Scientist: The target is an ester cyclase from Alteromonadaceae: MNRPTIRLIKLKSLNVDIVNRLINDVINQGNYHIIKDIVDNDYVYQAGEISFVGRDALEDLLRTYKATFPDLHISVIEQISTEDRVVTRGRLTGTQMGSYLDIPASGKQVNVDVAIFSSIRNGKIAKEFEIIDELTMCRQLGVNV
The starting antibody Fv is: VH: EVQLQQSGPELVKPGASVKMSCKASGYTGNYDNAHWVKQKPGQGLEWIGYIKFYNGYTKYNEKFKGKATLTSDKSSSTAYMELSSLTSEDSAVYYCARQNPMKYWGQGTLVTVSA VL: DIVMTQSPATLSVTPGDRVSLSCRASQSVGEFVHWYRQKSHESPRLLIKYASTLMSGIPSRFSGSGSGSDFTLSINSVEPEDVGVYYCQNSFDSTPTFGSGTKLEIK

A model of the two together, with the target as the first chain:
């Protein structure tokens, strides 16, 4: 194995570790102080028609989801990495204990697929594109769609 | 740098309506709430409601339903509030604020209702 | 609606004093309490989010603590520029509510 190949393998492993810290430490465990260590200050988020810029906006989004679903959890099903990207296929679960889009707390559970496309720059997450199975989520929460 | 610029002061008669604006500059993205907050002279802060820019969804404090109407224009990053059937109790400074928690605040719009 | 009760209503202090401002929620709100300061003739300014997270550009003499229903904003050593009215605000549900405020004055 030559030097460039070893460097690529190591870089892919580091990229996966960074993304898994966001998922496990921040999203699943609520350790929001870690965001500054793993997410770029000018972080860009996009999911469908929703977009924002800034690591503060990411923290606010994640805290809002955790308030709505205190047991929010993303399980990693598979990951594919390159030298500057990680794609995560995961399963999002939670119990609605807070208001969601003006839907009162229902105590109902969600269990949906998610896909997260993360771009890594300078050892930090710089951009994410997310697909969430919102149709299934709405049906599980009892919203007519 | 994000800045919120609110429309100028309004002097209006009882029974009239007034519509004020709040334009953001330096703001990128569309996932945001525009909040409106009332403050009568020498008094505290009272939340009126919010509007979400990306879908136009609104939520109102029950006290202000029928009094306040919130709209927005996402292409210009501008939020609007209309107050109807004005009385002296509506004389106040009205602030707009963006994000949750409310990180960015406008300078306030003074509304004076006088007979 | 969640009622946010602030005490004291007015706090008169000497520069250098350590002060604590109290905010109590009528029900548990987790960490969803934020603190604002409003100086005379100015817009409110967000100081602390989520009970204890100090906003960028706010002096380190400010700190926040609490969870559930009891929250405190502390100023380690008050400076004359700290005068103003301090509001707590819950964001636990979709209907934010403000406390009545604590006025901080210099003797």
């Amino acid at each position: 194995m030559n030097r460039p190949t070893i460097r690529l393998i190591k870089l892919k492993s580091l990229n996966v570790d960074i993304v898994n810290r966001l998922i496990n430490d921040v999203i699943n465990q609520g350790n929001y102080h870690i965001i500054k260590d793993i997410v770029d200050n000018d972080y860009v988020y996009q999911a469908g028609e929703i977009s924002f810029v800034g690591r503060d906006a990411l923290e606010d989004l994640l805290r809002t989801y955790k308030a709505t679903f205190p047991d929010l959890h993303i399980s990693v099903i598979e990951q594919i990495s390159t030298e500057d990207r990680v794609v995560t296929r995961g399963r999002l679960t939670g119990t609605q204990m807070g208001s969601y889009l003006d839907i009162p707390a229902s105590g109902k559970q969600v269990n949906v697929d998610v896909a997260i496309f993360s771009s890594i720059r300078n050892g930090k997450i710089a951009k994410e594109f997310e697909i969430i199975d919102e149709l299934t989520m709405c049906r599980q929460l009892g919203v007519n769609v | 740098e994000v800045q919120l610029q609110q429309s100028g002061p309004e002097l209006v008669k009882p029974g009239a309506s007034v519509k004020m604006s709040c334009k953001a500059s330096g703001y990128t993205g569309n996932y945001d709430n525009a909040h409106w907050v009332k403050q009568k002279p020498g008094q505290g802060l009272e939340w009126i409601g919010y509007i979400k820019f990306y879908n136009g969804y609104t939520k109102y404090n029950e006290k202000f339903k029928g009094k306040a109407t919130l709209t927005s224009d996402k292409s210009s990053s501008t939020a609007y509030m209309e107050l109807s059937s004005l009385t002296s109790e509506d004389s106040a400074v009205y602030y707009c604020a963006r994000q949750n928690p409310m990180k960015y605040w406008g300078q306030g719009t003074l509304v004076t209702v006088s007979a | 609606d969640i009622v946010m009760t602030q005490s004291p209503a007015t706090l008169s202090v000497t520069p250098g004093d350590r002060v604590s401002l109290s905010c109590r929620a009528s029900q548990s709100v987790g960490e969803f309490v934020h603190w604002y300061r409003q100086k005379s003739h100015e817009s409110p300014r967000l100081l602390i989010k989520y009970a204890s997270t100090l906003m960028s550009g706010i002096p380190s003499r400010f700190s926040g603590s609490g969870s559930g229903s009891d929250f405190t904003l502390s100023i380690n050593s008050v400076e004359p520029e700290d005068v103003g009215v301090y509001y707590c605000q819950n964001s636990f549900d979709s209907t934010p509510t403000f406390g009545s405020g604590t006025k901080l004055e210099i003797k």

Colleague: Every structure and binding effect here is predicted, and none is measured.

Scientist: With each chain numbered sequentially and target residues unprefixed, what about H:Y54W with L:Y50M? H:Y54 rests against I50, while L:Y50 hydrogen-bonds to D60 and contacts R63.

Colleague: The modelled interaction gets much weaker, with no reliable pose. Methionine cannot replace that hydrogen bond and tryptophan may crowd I50, but either could be responsible.

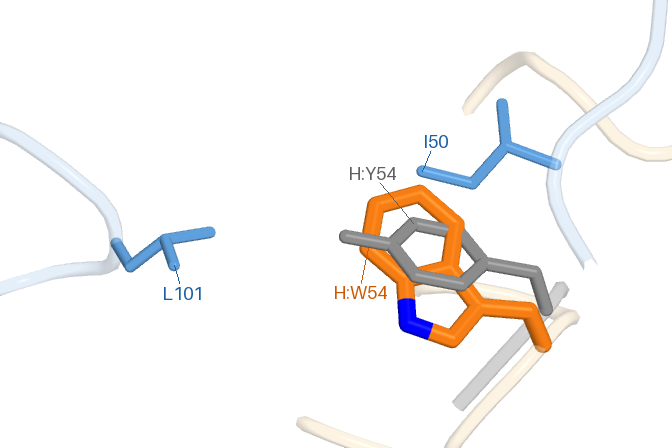
H:Y54W near I50 and L101, overlaid on the parent pose, with the old side chain gray, the new one orange and target residues blue. Each close-up shows one of several predicted models, with close polar atoms joined by dashes; the description keeps to bonds found in a majority of the models.

Scientist: And H:Y54L, H:Y57K, H:K59R and L:Y50D? Besides the same tyrosines, this changes H:Y57, hydrogen-bonded to D102, and H:K59, which grazes it.

Colleague: The calculation strongly disfavors this candidate and cannot place it confidently. Three aromatic rings go, and aspartate near D60 may add repulsion.

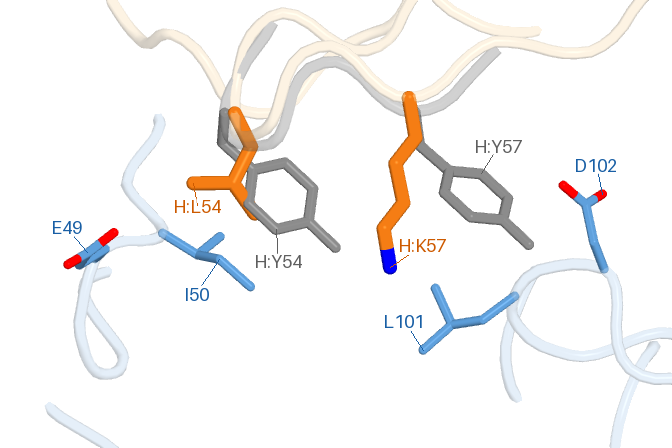
H:Y54L and H:Y57K with E49, I50, L101 and D102, overlaid on the parent pose.

Scientist: What about H:Y54N, H:K59V, H:P101L and L:Y50N? The additional position, H:P101, brushes D60.

Colleague: They are expected to reduce affinity sharply, again without a dependable pose. All the candidates so far replace both H:Y54 and L:Y50, so at least one probably matters.

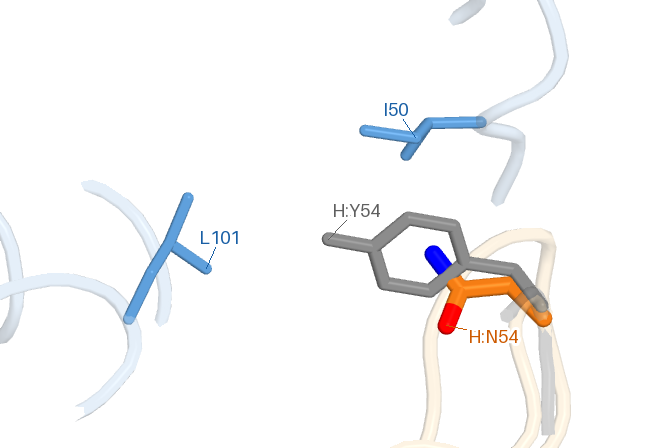
H:Y54N near I50 and L101, overlaid on the parent pose.

Scientist: Take H:N100K, H:K103E, L:S52D and L:D93N. H:N100 skims D60, H:K103 forms a salt bridge with D56, and the light-chain pair make no lasting contact.

Colleague: The set is predicted to be harmful, and its pose is uncertain. Reversing the charge facing D56 is a plausible cause.

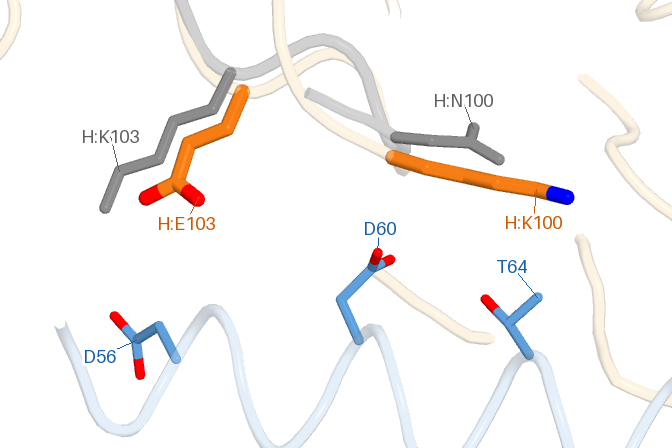
H:N100K and H:K103E with D56, D60 and T64.

Scientist: How about H:N33R with L:F32Y? H:N33 has no regular partner, and L:F32 lies against R63 and A67.

Colleague: The modelled interaction gets much stronger, and this becomes the parent sequence. H:R33 only grazes D60 and T64, and L:Y32 grazes R63. L:Y50 gains contact with E59, while it and L:K49 lose their bonds to D60. Arginine may suit this acidic helix, but the contacts don't explain so large a gain.

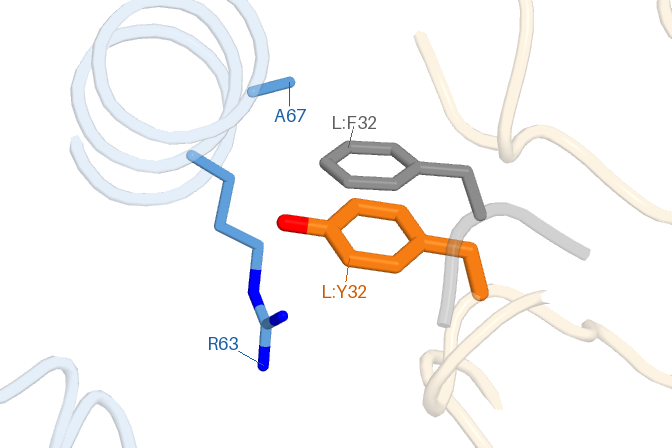
L:F32Y beside R63 and A67.

Scientist: Consider H:Y31H, H:Y57T, L:K49E and L:Y50L. H:Y31 nestles against I50, F52, D60 and L61, its backbone bonded to S51. H:Y57 holds D102, L:K49 pairs with D56 and E59, and L:Y50 contacts E59 and R63.

Colleague: This is strongly disfavored, and no trustworthy pose emerges. It probably sacrifices tyrosine packing while putting a negative charge among acids.

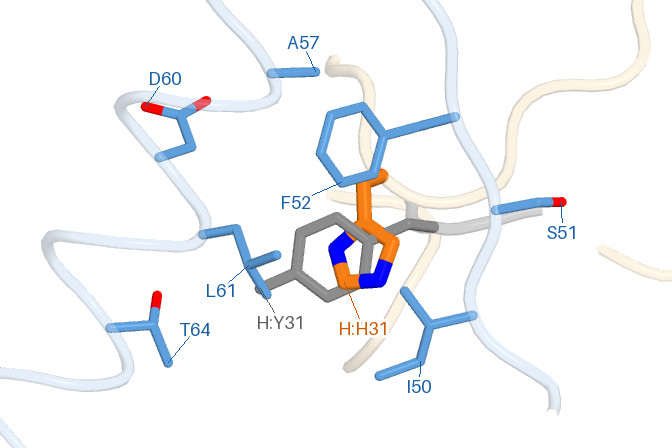
H:Y31H with I50, S51, F52, A57, D60, L61 and T64.

Scientist: What does H:T28Q do? The threonine touches V53.

Colleague: It is predicted to be harmless but no help, so the parent sequence stays. Glutamine touches V53 too, apparently serving equally well.

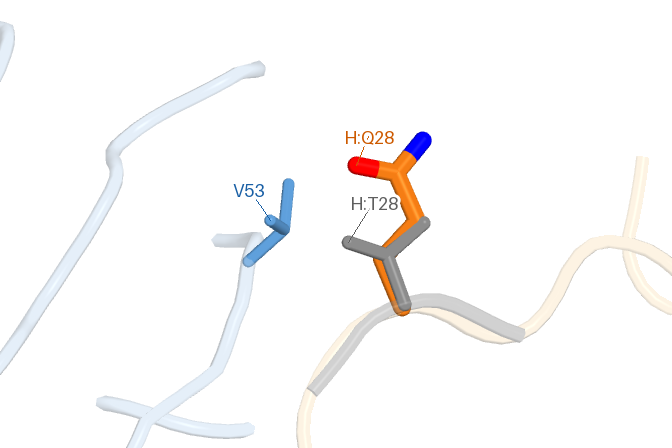
H:T28Q beside V53.

Scientist: And H:K52L, in CDR-H2? The lysine has no consistent target contact.

Colleague: It is expected to enhance affinity and is carried forward. Leucine meets the target's L101, as does H:Y57 now. H:Y54 gains a hydrogen bond to Y100, and H:K59 a salt bridge to D102. Replacing a charge with a hydrophobic group probably lets the loop settle against L101.

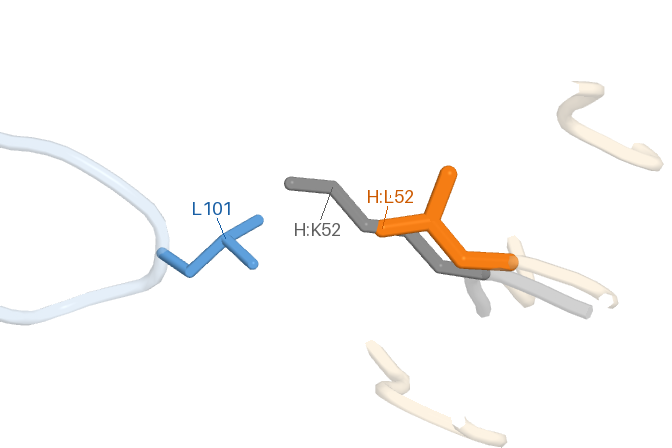
H:K52L beside L101.

Scientist: What about H:Q99G with H:K103R? H:Q99 brushes D56 and A57, and H:K103 has its salt bridge to D56.

Colleague: The pair is predicted to be very harmful. Arginine keeps the bridge, but glycine touches nothing. Despite new hydrogen bonds elsewhere, the contacts of H:Y31 with D60, H:L52 with L101 and H:Y54 with Y100 disappear. Glycine may loosen CDR-H3, though its effect isn't isolated.

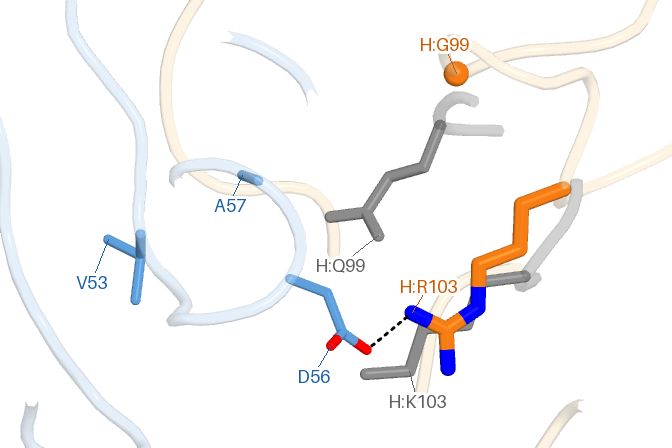
H:K103R and H:Q99G with V53, D56 and A57.

Scientist: Suppose we take H:Y31M and H:Y57L. H:Y31 sits among I50, F52, D60 and L61, and H:Y57 covers L101 and D102.

Colleague: The modelled interaction gets far weaker. Methionine keeps only I50 and the S51 backbone bond. Leucine retains both neighbors but loses the D102 hydrogen bond, and the new CDR-H2 contacts of H:L52, H:Y54 and H:K59 vanish. Aliphatic side chains seem poor replacements for these broad rings.

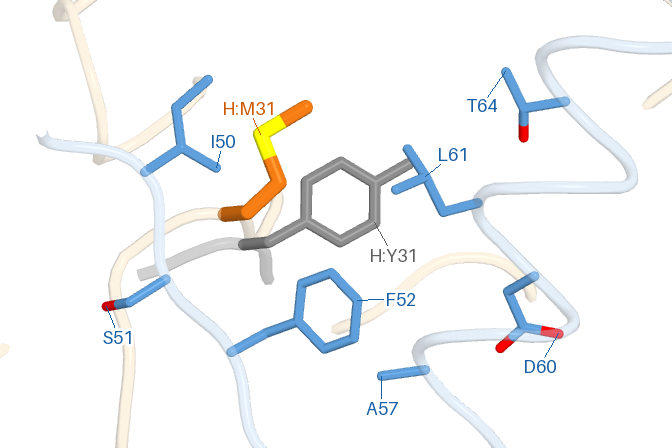
H:Y31M with I50, S51, F52, A57, D60, L61 and T64.

Scientist: And H:Y57P alone, replacing the ring over L101 and its hydrogen bond to D102?

Colleague: Predicted affinity drops steeply. Proline reaches only L101, and H:Y54 lets go of Y100. It probably covers too little surface and may distort the loop.

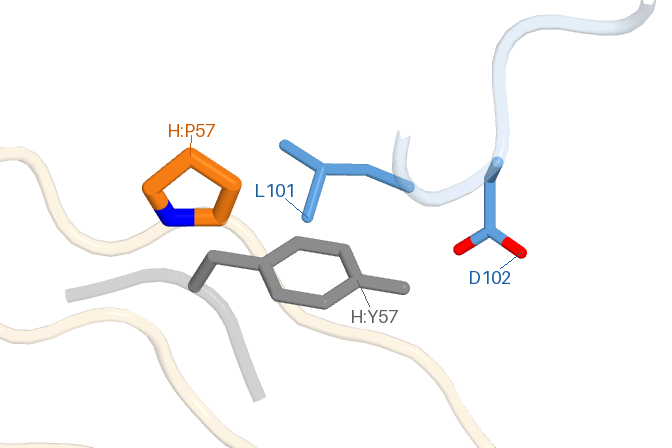
H:Y57P beside L101 and D102.

Scientist: How do H:Y50D, H:Y54L, H:Y57S and L:K49G fare? H:Y50 skims L101, H:Y54 contacts I50 and Y100, H:Y57 contacts L101 and D102, and L:K49 pairs with D56 and E59.

Colleague: The calculation heavily disfavors them, and the pose shifts. Of the four, only H:L54 retains a contact, with I50. H:Y31 and H:R33 gain hydrogen bonds to T64, which apparently cannot offset the lost packing and salt bridges.

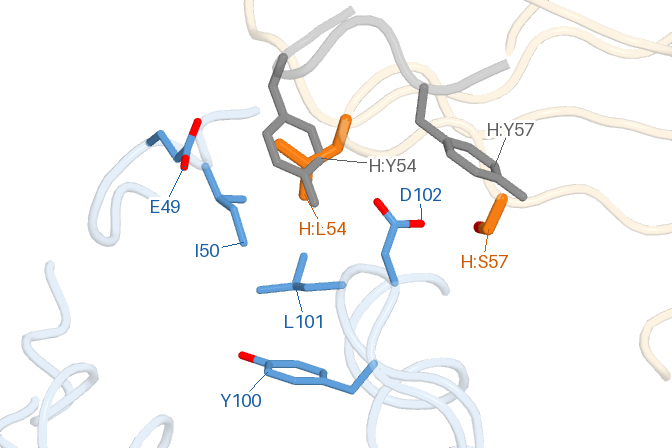
H:Y54L and H:Y57S with E49, I50, Y100, L101 and D102.

Scientist: What about H:Y57F, which removes just the hydroxyl from the tyrosine bonded to D102?

Colleague: Predicted affinity is essentially unchanged, and the parent sequence stays. Phenylalanine still covers L101 and D102 without the hydrogen bond, suggesting that the ring does the work.

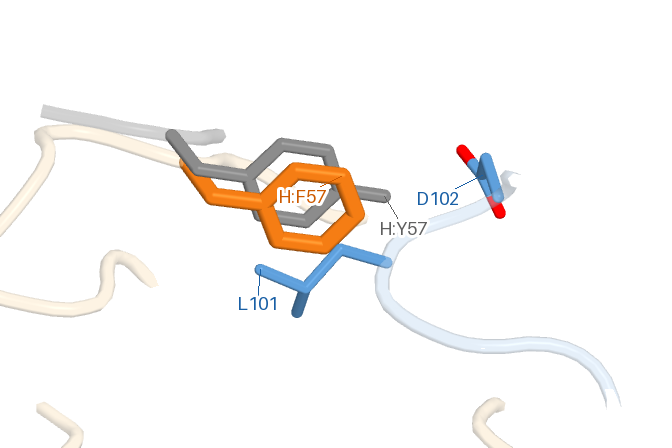
H:Y57F beside L101 and D102.

Scientist: And H:K103F, at the lysine paired with D56?

Colleague: The modelled interaction gets weaker. Phenylalanine finds no stable partner, and the contacts of H:T28 with V53 and H:Y54 with Y100 lapse. Losing a positive charge near D56 probably contributes.

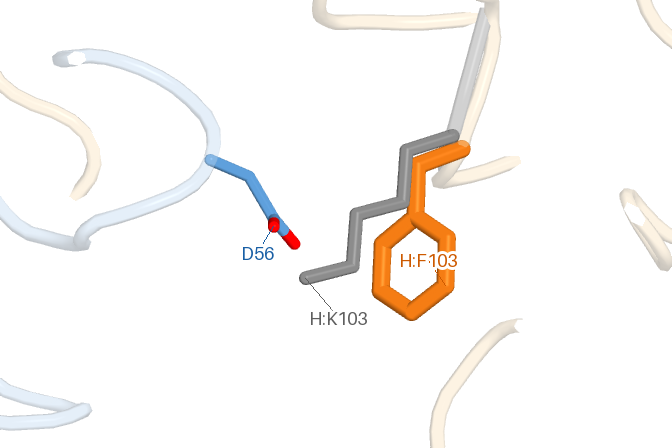
H:K103F near D56.

Scientist: What does H:Y57R do, where the tyrosine meets L101 and D102?

Colleague: It is expected to reduce affinity. Arginine forms a salt bridge with D102, but H:K59 loses its own. L101 loses both this residue and H:L52, and the Y100 bond goes. Charge seems not to compensate for the ring.

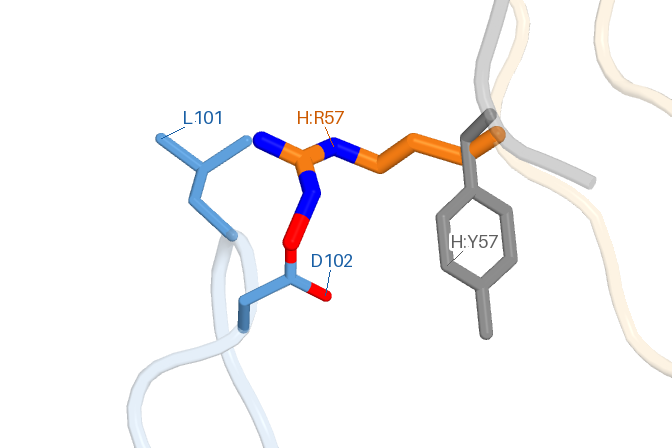
H:Y57R beside L101 and D102.

Scientist: Consider H:A34S, H:Q99R, H:K103N and L:P96G. H:Q99 grazes D56 and A57, H:K103 pairs with D56, and the others have no persistent contact.

Colleague: This candidate is favored and becomes the parent sequence. H:R99 takes over the D56 salt bridge and hydrogen-bonds to the V53 backbone. H:N103 merely brushes D56, and H:S34 and L:G96 stay out of contact. H:Y27 gains S51 and V53, and H:N30 gains I50, while H:T28 loses V53, H:Y54 loses Y100 and L:K49 loses D56. The positive charge may be better placed at H:99, though no substitution can be credited alone.

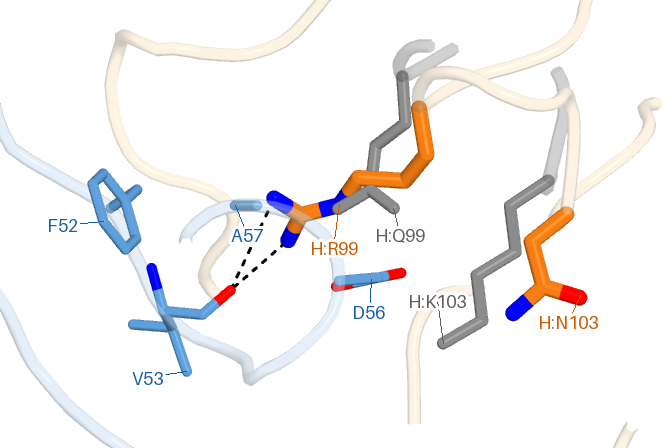
H:Q99R and H:K103N with F52, V53, D56 and A57.

Scientist: What about H:Y50I, L:E31W, L:Y32W and L:K49N? H:Y50 skims L101, L:E31 and L:Y32 both bond to R63, and L:K49 pairs with E59.

Colleague: They are predicted to be very harmful, with no convincing pose. The likely costs are lost salt bridges and crowding around R63.

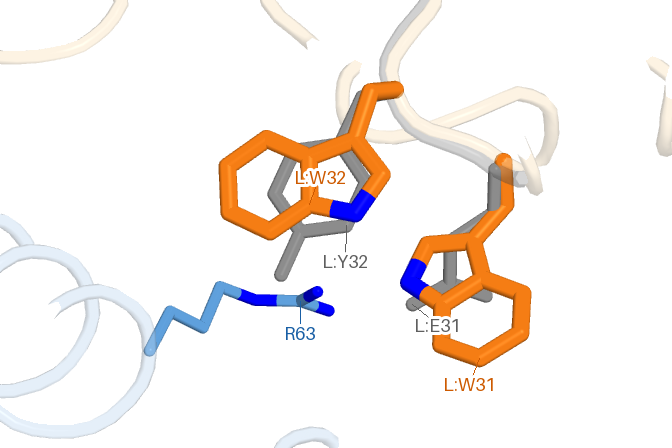
L:Y32W and L:E31W near R63, overlaid on the parent pose.

Scientist: Which design comes out best overall?

Colleague: The one carrying H:N33R, H:A34S, H:K52L, H:Q99R, H:K103N, L:F32Y and L:P96G. It is predicted to bind far more strongly than the start, with a confidently modelled interface: VH: EVQLQQSGPELVKPGASVKMSCKASGYTGNYDRSHWVKQKPGQGLEWIGYILFYNGYTKYNEKFKGKATLTSDKSSSTAYMELSSLTSEDSAVYYCARRNPMNYWGQGTLVTVSA VL: DIVMTQSPATLSVTPGDRVSLSCRASQSVGEYVHWYRQKSHESPRLLIKYASTLMSGIPSRFSGSGSGSDFTLSINSVEPEDVGVYYCQNSFDSTGTFGSGTKLEIK

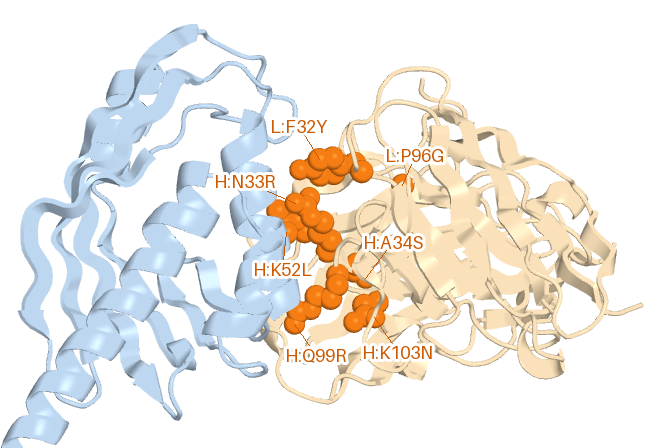
The final complex, with the target pale blue, the binder pale orange and side chains that differ from the start as orange spheres.

Scientist: So what does this target want from a binder?

Colleague: The predictions favor aromatic and hydrophobic packing alongside matched charges. Along the I50–V53 strand, the best design uses tyrosines at H:27, H:31 and H:54, with H:N30 and H:Y31 bonding to the target's backbone. The L101–D102 loop suits leucine at H:52 and tyrosine or phenylalanine at H:57, with H:K59 pairing with D102.

The helix's acids suit positive partners: H:R99 for D56, H:R33 for D60 and L:K49 for E59. Its R63 takes L:E31 and the tyrosines L:Y32 and L:Y50. Many of these preferences are inferred from grouped substitutions, so they are less certain than those at H:52 and H:57.

The calculation argues against giving up the ring at H:57, replacing several interface tyrosines together, placing acids opposite the acidic helix, or removing the CDR-H3 positive charge at D56 without supplying another.